The target is a nif-specific ferredoxin III from Candidatus Woesearchaeota, possibly one domain of the full protein. Its site combines a cysteine-containing loop, part of a helix, and two strands joined by a turn.

Target sequence: MAELSIISLKVQTSITKAGKLWIPKYFLGCDEDKCISCGQCVQTCPRGVLKLDRIGTRIVSTISDPDNCIGCTACMNACKNQCIICAAKRL

Starting antibody Fv: VH: EVQLQQSGAELVKPGASVKLSCKASGYTFTDYYMHWVKQRPGQGLEWIGLIVPSFGTTYYNEKFKTRATLTVDKSSSTAYMQLSSLTSEDSAVYYCARADRRSRYMVMDVWGTGTTVTVSS VL: QIVLTQSPALMAASPGEKVTITCSVSSSVSSPSSHWYQQKSETSPKPWIYGASNLASGVPIRFSGSGSGTSYSLTISSLEAEDAATYYCQQSNDDSDTFGGGTKLEIK

Here is the predicted structure of the unmutated complex.
Amino acid sequence: MAELSIISLKVQTSITKAGKLWIPKYFLGCDEDKCISCGQCVQTCPRGVLKLDRIGTRIVSTISDPDNCIGCTACMNACKNQCIICAAKRL
Amino acid sequence: EVQLQQSGAELVKPGASVKLSCKASGYTFTDYYMHWVKQRPGQGLEWIGLIVPSFGTTYYNEKFKTRATLTVDKSSSTAYMQLSSLTSEDSAVYYCARADRRSRYMVMDVWGTGTTVTVSS
Amino acid sequence: QIVLTQSPALMAASPGEKVTITCSVSSSVSSPSSHWYQQKSETSPKPWIYGASNLASGVPIRFSGSGSGTSYSLTISSLEAEDAATYYCQQSNDDSDTFGGGTKLEIK
């Protein structure tokens, strides 16, 4: 039912080198209240597009180069506090 | 007991560099941001910058950005500030101060005792 | 660049008087980013009020803080001799911290 789910959501899809369909989920932001500024998401990003940024009284993960995000969700999976929000690109 | 122990007084020449230390004890060093603050004799407080010890990311006051370098050594729970191209304007007490990274506030809750730097020819 | 202007720069008051110190901010900031520090002669500053209105540990209840946006204040309901100090406001904004110039409070 992956094809029906993809059609229902109207989201961008991609294909792995092995030919499997998947849904890239791009970095949208960080829950500032949960972030502890550990930097794990920055270190794990394979494209190096995240940074810790200061916003008011918070130092949180942000994206410095959104066009290079590949939607792999490595940052979300590395975050122990579940702070990272990634979402599919809507068509 | 939470303490920030700062290095001893420095007497330096104009144009030189100085590296100040701030040794933390009584808490988990990487749970707190470390600020550095300048205070000239008889004058107010001036923020220099901060470092995130867990990752090493730094943020500077633009006034100091080209001359100040903040670093940490996590294994010794010590923060450092290097200040280069010293002038008489840099004669001051320099404080380190921590802020809890889990707090929604960036309040400096514990301050070091300060290091006096005197720049004279 | 946010500029903090404290008023007055210097004041004297008698024991028992109500004292109010103000901090004017050049552009609007959130209350969680506004703090006050007390510094006595020859000592390090101490946190006094944080997030505009919360008392730091050990601060007497005669102290209070208030404000929002561009105007913040520290109030002492009944001045005591031990309150003689310099008080600094601070803002923790998006890309820096800024201190006010300080208010030196003396006992008459």
């Amino acid at each position: 039912m992956a094809e029906l789910s993809i059609i229902s959501l109207k989201v961008q899809t991609s294909i792995t080198k092995a030919g499997k369909l998947w849904i890239p989920k791009y970095f949208l932001g960080c829950d500032e209240d949960k972030c502890i500024s550990c930097g794990q998401c920055v270190q794990t990003c394979p494209r190096g597009v995240l940074k810790l940024d200061r916003i008011g009284t918070r130092i949180v993960s942000t994206i410095s180069d959104p066009d290079n995000c590949i939607g792999c969700t490595a940052c979300m999976n590395a975050c122990k506090n579940q702070c990272i929000i990634c979402a599919a690109k809507r068509l | 007991e939470v303490q920030l122990q700062q290095s001893g007084a420095e007497l330096v020449k104009p144009g030189a560099s100085v590296k100040l230390s701030c040794k933390a004890s009584g808490y988990t060093f990487t749970d707190y941001y470390m600020h550095w603050v300048k205070q000239r004799p008889g004058q107010g407080l001036e923020w220099i910058g901060l470092i995130v010890p867990s990752f090493g990311t730094t943020y500077y006051n633009e006034k100091f950005k080209t001359r100040a370098t903040l670093t940490v050594d996590k294994s010794s729970s010590t923060a450092y500030m290097q200040l280069s191209s010293l002038t008489s304007e840099d004669s001051a007490v320099y404080y380190c101060a921590r802020a809890d990274r889990r707090s929604r506030y960036m309040v400096m809750d514990v301050w070091g005792t300060g290091t006096t730097v005197t720049v004279s020819s | 660049q946010i500029v903090l202007t404290q008023s007055p720069a210097l004041m004297a008051a008698s024991p028992g008087e109500k004292v109010t110190i103000t901090c004017s901010v050049s552009s609007s900031v959130s209350s969680p980013s506004s703090h006050w520090y007390q510094q006595k002669s020859e000592t390090s500053p101490k946190p006094w009020i944080y997030g505009a209105s919360n008392l730091a540990s050990g601060v007497p209840i005669r102290f209070s803080g208030s404000g929002s946006g561009t105007s913040y204040s520290l109030t002492i309901s009944s001045l005591e001799a031990e309150d003689a100090a310099t008080y600094y406001c601070q803002q923790s904004n998006d890309d820096s911290d800024t201190f006010g110039g300080g208010t030196k409070l003396e006992i008459k």

All structures and outcomes here are computed, and none comes from an experiment. Binder residues carry H: (heavy) or L: (light), and target residues have no prefix. Numbering runs sequentially along each chain. The site comprises loop C35 to G39, helix residues V42 and Q43, and the hairpin from L52 to I59. Each trial modifies the template, the best design so far.

Trial 1 combines H:L50Y, H:F55D and L:S92K. H:L50 rests against R54, H:F55 covers G39, V42, Q43 and L52, and L:S92 grazes R54 and T57. Which bin fits the prediction: stronger binder, weaker binder, or no change?

Result: Weaker binder. No reliable pose emerges. A charge on a largely nonpolar patch is a plausible cause, but the three effects cannot be separated.

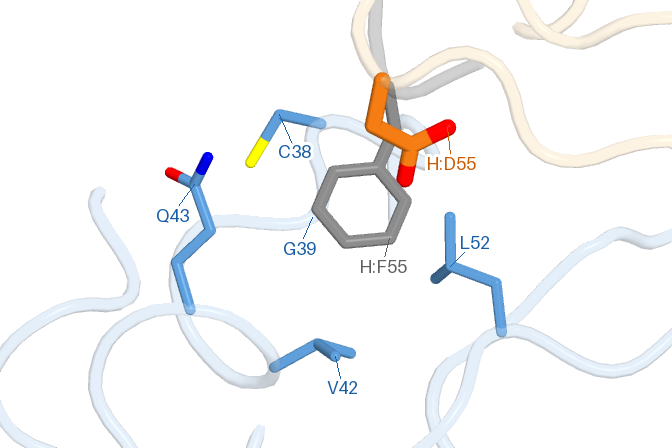
H:F55D is laid onto the earlier pose, with the old side chain gray, the new one orange, and target residues C38, G39, V42, Q43 and L52 blue. The close-ups each come from a single predicted structure, whose polar contacts are dashed; the description keeps to bonds found in a majority of the models.

Trial 2 pairs H:V52Y with L:N93H. H:V52 touches I59, and the backbone of L:N93 hydrogen-bonds to R54. Would this be a step backward?

Result: Yes, predicted binding worsens. The variant cannot be placed with confidence. Tyrosine may be too bulky for the valine's space, though histidine could also contribute.

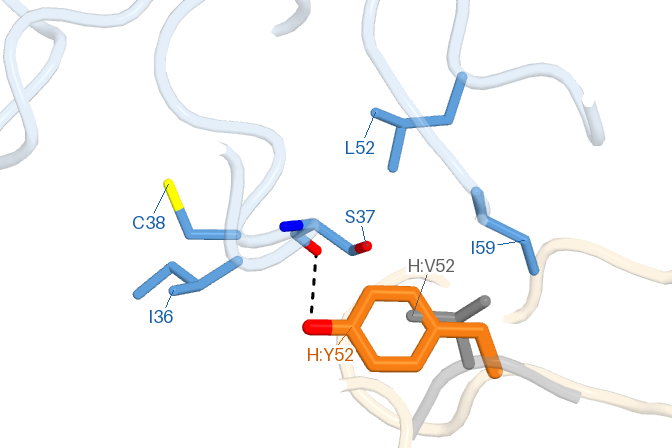
H:V52Y is shown with I36, S37, C38, L52 and I59.

Trial 3 makes H:Y33D in CDR-H1, where the tyrosine hydrogen-bonds to S37 and lies against I59. How does the variant fare against the template?

Result: It is predicted to fare worse. Its pose is uncertain, but aspartate probably lacks both the reach for S37 and the nonpolar surface for I59.

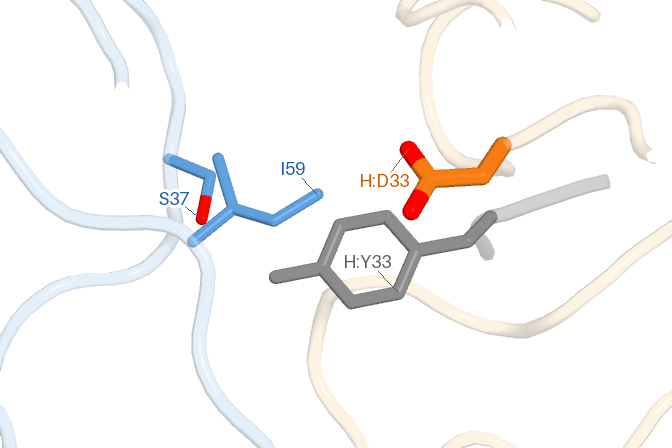
H:Y33D is shown with S37 and I59.

Trial 4 joins H:S103G and L:D94F. H:S103 brushes R58, while L:D94 hydrogen-bonds to the G56 backbone. Does the pair damage binding?

Result: It does; modelled binding suffers. No dependable pose is found. Phenylalanine cannot supply that hydrogen bond, and glycine may loosen CDR-H3, so either could be responsible.

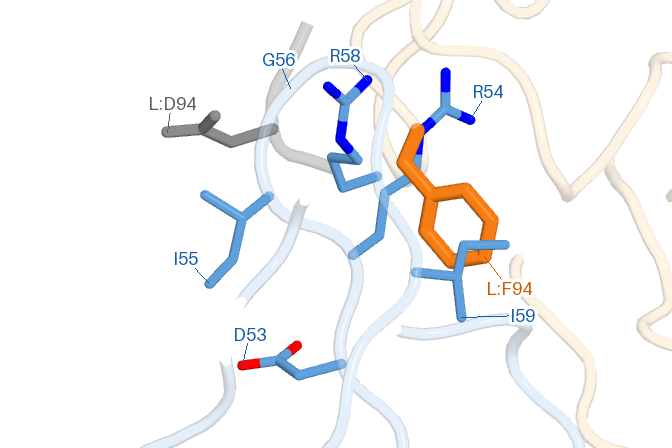
L:D94F is overlaid on the earlier pose near R54, I55, G56 and R58.

Trial 5 makes H:R104P. The arginine hydrogen-bonds to T57 through its backbone and holds its positive charge near that of R58. Is the predicted binder stronger, weaker, or unchanged?

Result: About unchanged, so the template stays. The backbone bond survives and the like-charge pairing disappears, suggesting that the main chain matters more here than the side chain.

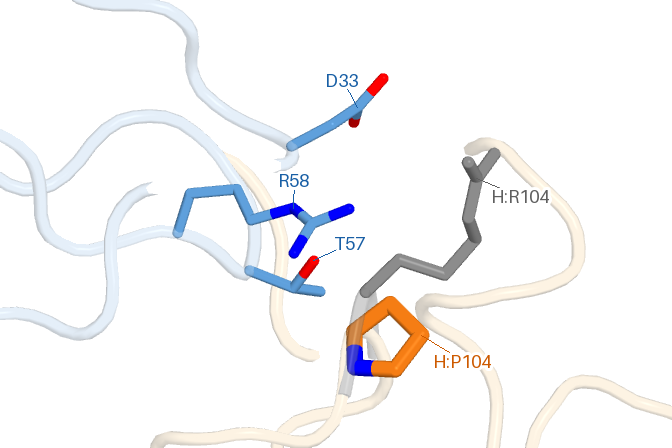
H:R104P is shown with target residues D33, T57 and R58.

Trial 6 combines H:Y33N and L:N93D. The tyrosine contacts S37 and I59, and the light-chain asparagine makes a backbone bond to R54. Would these substitutions set the binder back?

Result: Yes, computed binding worsens. The new contacts cannot be assigned reliably. Losing the ring is a likely cost, as in trial 3, although L:N93D may share the blame.

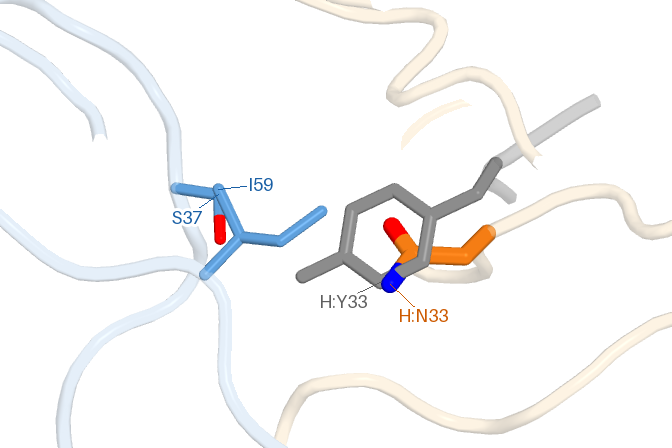
H:Y33N appears beside S37 and I59.

Trial 7 pairs H:L50V with L:N93Y. Both original residues meet R54, the leucine by packing and the asparagine through its backbone. How does this variant compare with the template?

Result: It fares worse in the prediction. With no trustworthy pose, the cause stays open: valine may be too short, or tyrosine may crowd the hairpin.

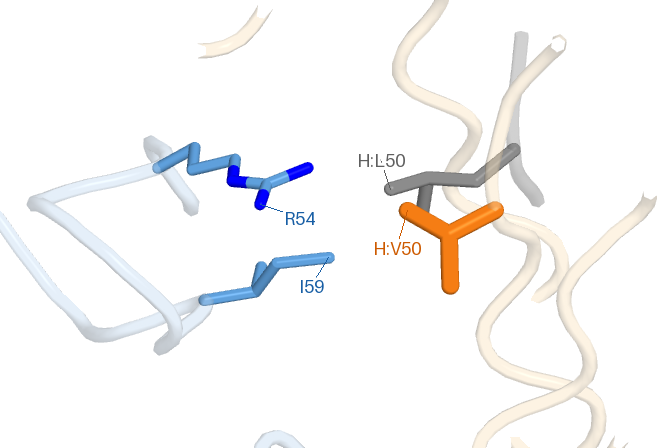
H:L50V is shown with R54 and I59.

Trial 8 alters CDR-H2 with H:F55Y, H:T57D and H:Y59R. H:F55 covers the patch around V42, and H:T57 skims L52. H:Y59 hydrogen-bonds to the L52 backbone and leans on R54 and I59. Is binding harmed?

Result: It is; predicted binding suffers. The complex has no convincing pose. Arginine near R54 may be repelled, and the other substitutions add polarity around nonpolar L52, but none is tested alone.

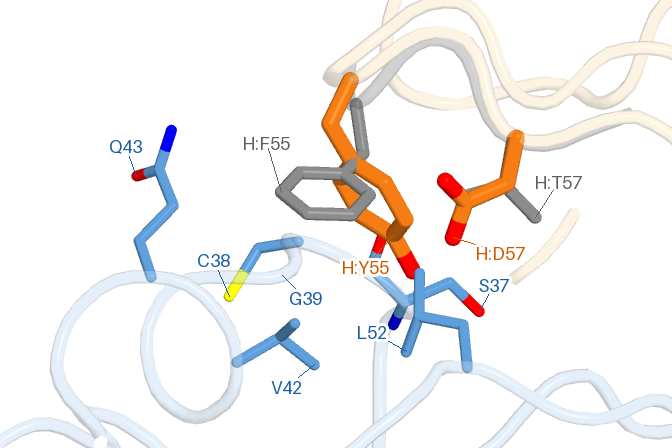
H:F55Y and H:T57D are overlaid on the earlier pose near G39, V42, Q43 and L52.

Trial 9 makes L:S92A in CDR-L3, where serine only just reaches R54 and T57. Where does the prediction fall: stronger binder, weaker binder, or no change?

Result: Stronger binder, and L:S92A enters the template. Alanine keeps both faint contacts and adds another with G56, which hardly explains the gain. Perhaps the hydroxyl is poorly accommodated here.

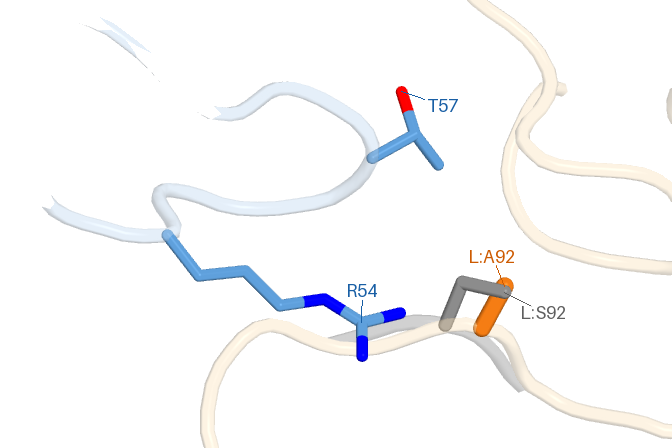
L:S92A is shown with R54 and T57.

Trial 10 joins H:T57S and H:R101V. H:T57 lightly touches L52, while H:R101 lies against I36 and hydrogen-bonds to its backbone. Would this be a step backward?

Result: No, a large predicted step forward, and both substitutions are kept. H:S57 still skims L52. H:V101 loses the hydrogen bond but stays against I36, and the H:S103 backbone gains a bond to R58. A compact nonpolar residue may suit I36 and let CDR-H3 settle, though neither substitution can take sole credit.

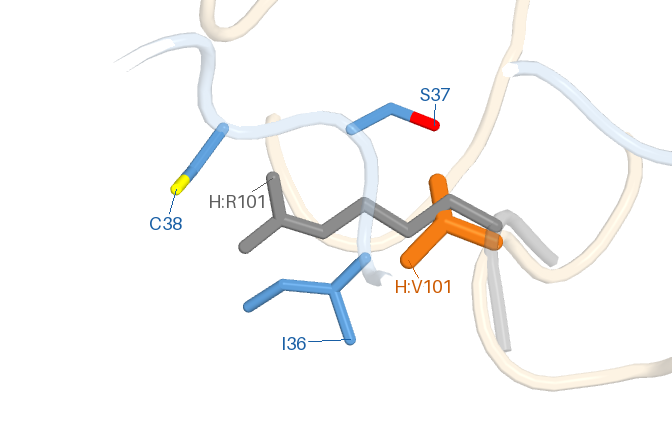
H:R101V is shown with I36, S37 and C38.

Trial 11 combines H:P53T, H:R104K and L:P32I. Neither proline contacts the target consistently, and H:R104 has its backbone bond to T57. How does the variant fare beside the template?

Result: It is predicted to fare better, and all three are carried forward. H:K104 keeps the bond, and L:I32 grazes T57. The L:N93 backbone regains its starting bond to R54, while H:S103 loses its bond to R58. Replacing the prolines may let the loops adjust, but the individual contributions are unknown.

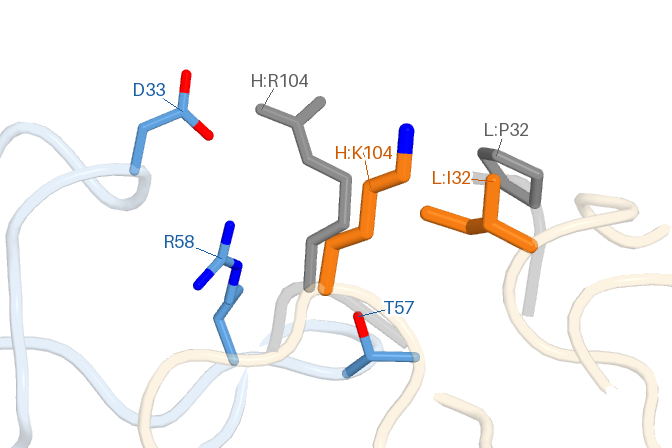
H:R104K and L:P32I are shown with target residues D33, T57 and R58.

Trial 12 pairs H:Y33R with H:S103M. H:Y33 hydrogen-bonds to S37 and presses against both S37 and I59, while H:S103 brushes T57 and R58. Do these substitutions damage binding?

Result: They do; modelled binding suffers greatly. No credible pose remains. Arginine probably cannot reproduce the ring's fit, consistent with the aspartate and asparagine variants, though methionine may add to the loss.

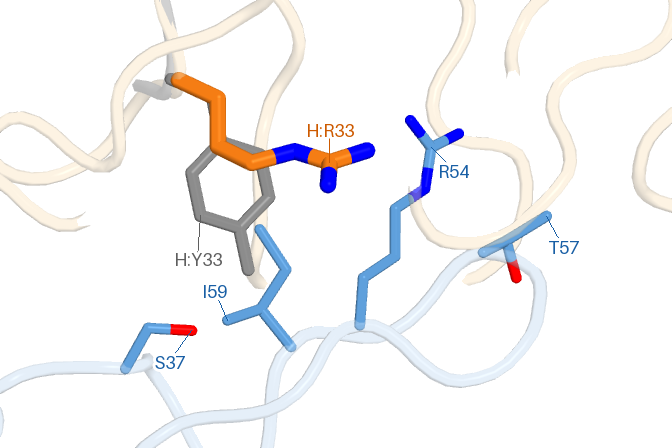
H:Y33R is overlaid on the earlier pose with S37, R54, T57 and I59.

Trial 13 makes H:F55I and H:V101I. H:F55 now spans C38, G39, V42, Q43 and L52, and H:V101 meets I36. Should we expect a stronger binder, a weaker one, or no change?

Result: A much weaker predicted binder. H:I55 keeps C38, G39 and L52 but misses V42 and Q43, and H:V52 loses contact with S37. H:I101 still meets I36, so lost coverage of the helix is the likelier cause.

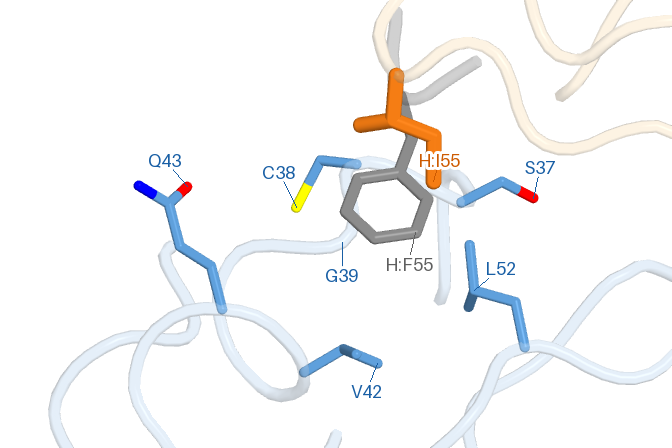
H:F55I is shown with S37, C38, G39, V42, Q43 and L52.

Trial 14 makes L:S31N, at a CDR-L1 position without lasting target contact. Would the binder lose ground?

Result: No, the prediction is more like standing still, and the template is retained. Asparagine also forms no consistent contact, which probably explains why.

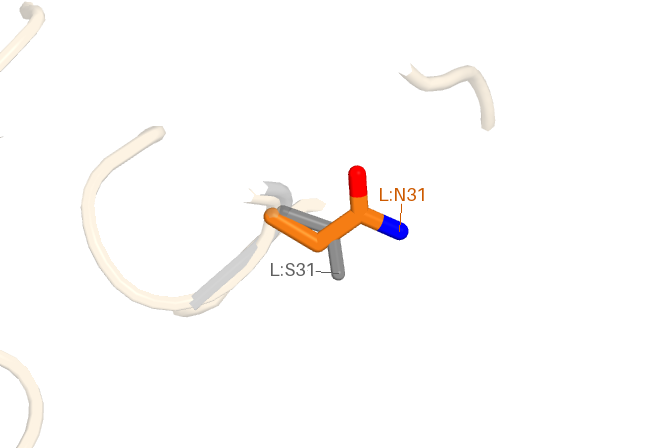
L:S31N is shown with no target residue near enough to draw.

Trial 15 combines H:K104D and L:D94N. H:K104 bonds to T57 through its backbone, and L:D94 now sits against I55 and G56. How does this variant measure up to the template?

Result: It is predicted to fare far worse. H:D104 keeps the backbone bond and gains a salt bridge with R58, but lies near the target's negative D33. H:S103 recovers its backbone bond to R58, while L:N94 merely grazes G56. Repulsion, lost packing at the turn, or both may outweigh the new bonds.

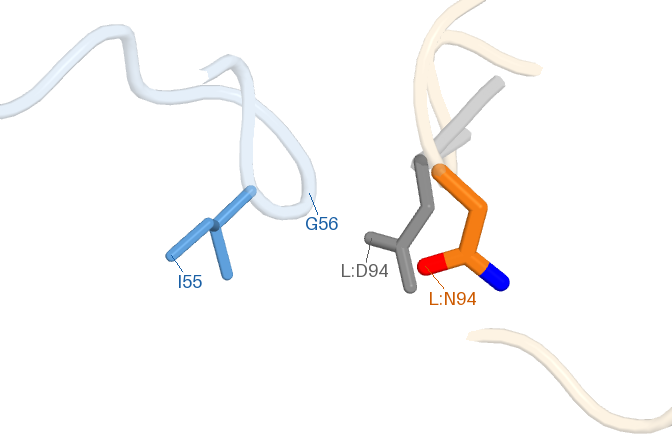
L:D94N is shown with I55 and G56.

Trial 16 joins H:V52P, H:F55Y and L:S96M. H:V52 contacts S37 and I59, H:F55 covers the patch around V42, and L:S96 has no regular partner on the target. Is binding damaged?

Result: It is; computed binding suffers severely. H:P52 keeps I59 but loses S37, H:Y55 retains the phenylalanine's contacts, and L:M96 brushes R54. These modest shifts do not fully explain the drop. Proline may distort CDR-H2, or the added hydroxyl may be costly to bury.

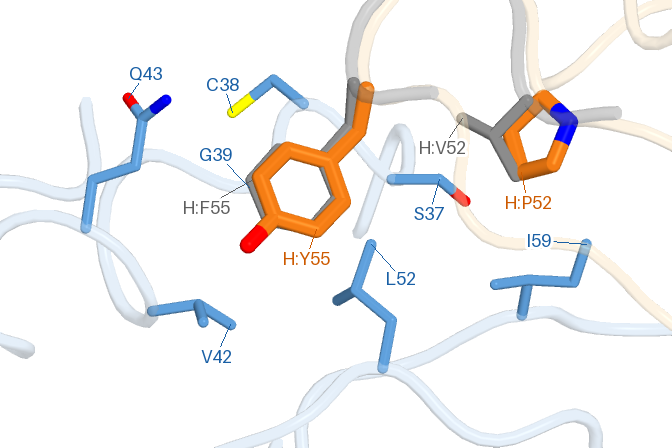
H:F55Y and H:V52P are shown with S37, G39, V42, Q43, L52 and I59.

The best design is the template from trial 11, predicted to bind far better than the start, with a confidently modelled interface. It carries H:P53T, H:T57S, H:R101V, H:R104K, L:P32I and L:S92A.

Final sequences: VH: EVQLQQSGAELVKPGASVKLSCKASGYTFTDYYMHWVKQRPGQGLEWIGLIVTSFGSTYYNEKFKTRATLTVDKSSSTAYMQLSSLTSEDSAVYYCARADVRSKYMVMDVWGTGTTVTVSS VL: QIVLTQSPALMAASPGEKVTITCSVSSSVSSISSHWYQQKSETSPKPWIYGASNLASGVPIRFSGSGSGTSYSLTISSLEAEDAATYYCQQANDDSDTFGGGTKLEIK

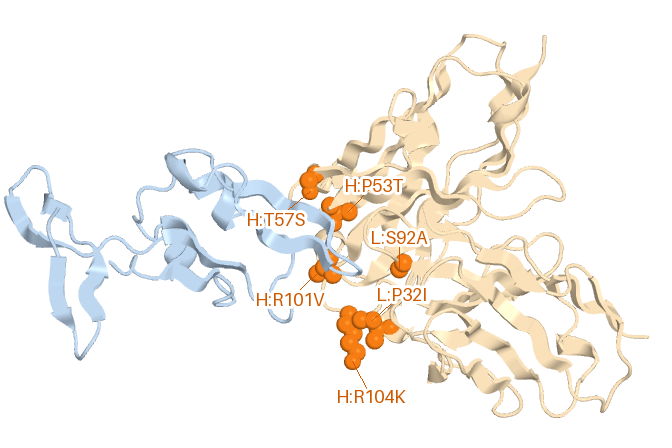
The final complex shows the target in pale blue and the binder in pale orange, with side chains that differ from the start as orange spheres.

Against this target, the predictions favor an aromatic core: H:Y33 on S37 and I59, H:F55 across the loop, helix and L52, and H:Y59 along the hairpin. Nonpolar H:L50, H:V52 and H:M106 surround I59, while H:S54 hydrogen-bonds to the S37 backbone and compact H:V101 joins H:R102 against I36. At the hairpin, the favored design has a small L:A92, backbone bonds from H:K104 and L:N93, L:D94 against the turn, and a salt bridge from L:D97 to R54.

The predictions argue against replacing H:Y33 with short polar or charged residues. With less certainty, because the substitutions come in groups, they disfavor replacing H:F55 even with isoleucine or tyrosine, altering H:L50, H:V52, H:Y59, L:N93 or L:D94, and placing an acid near the target's D33. They favor preserving the packed core while adjusting the loop residues around it.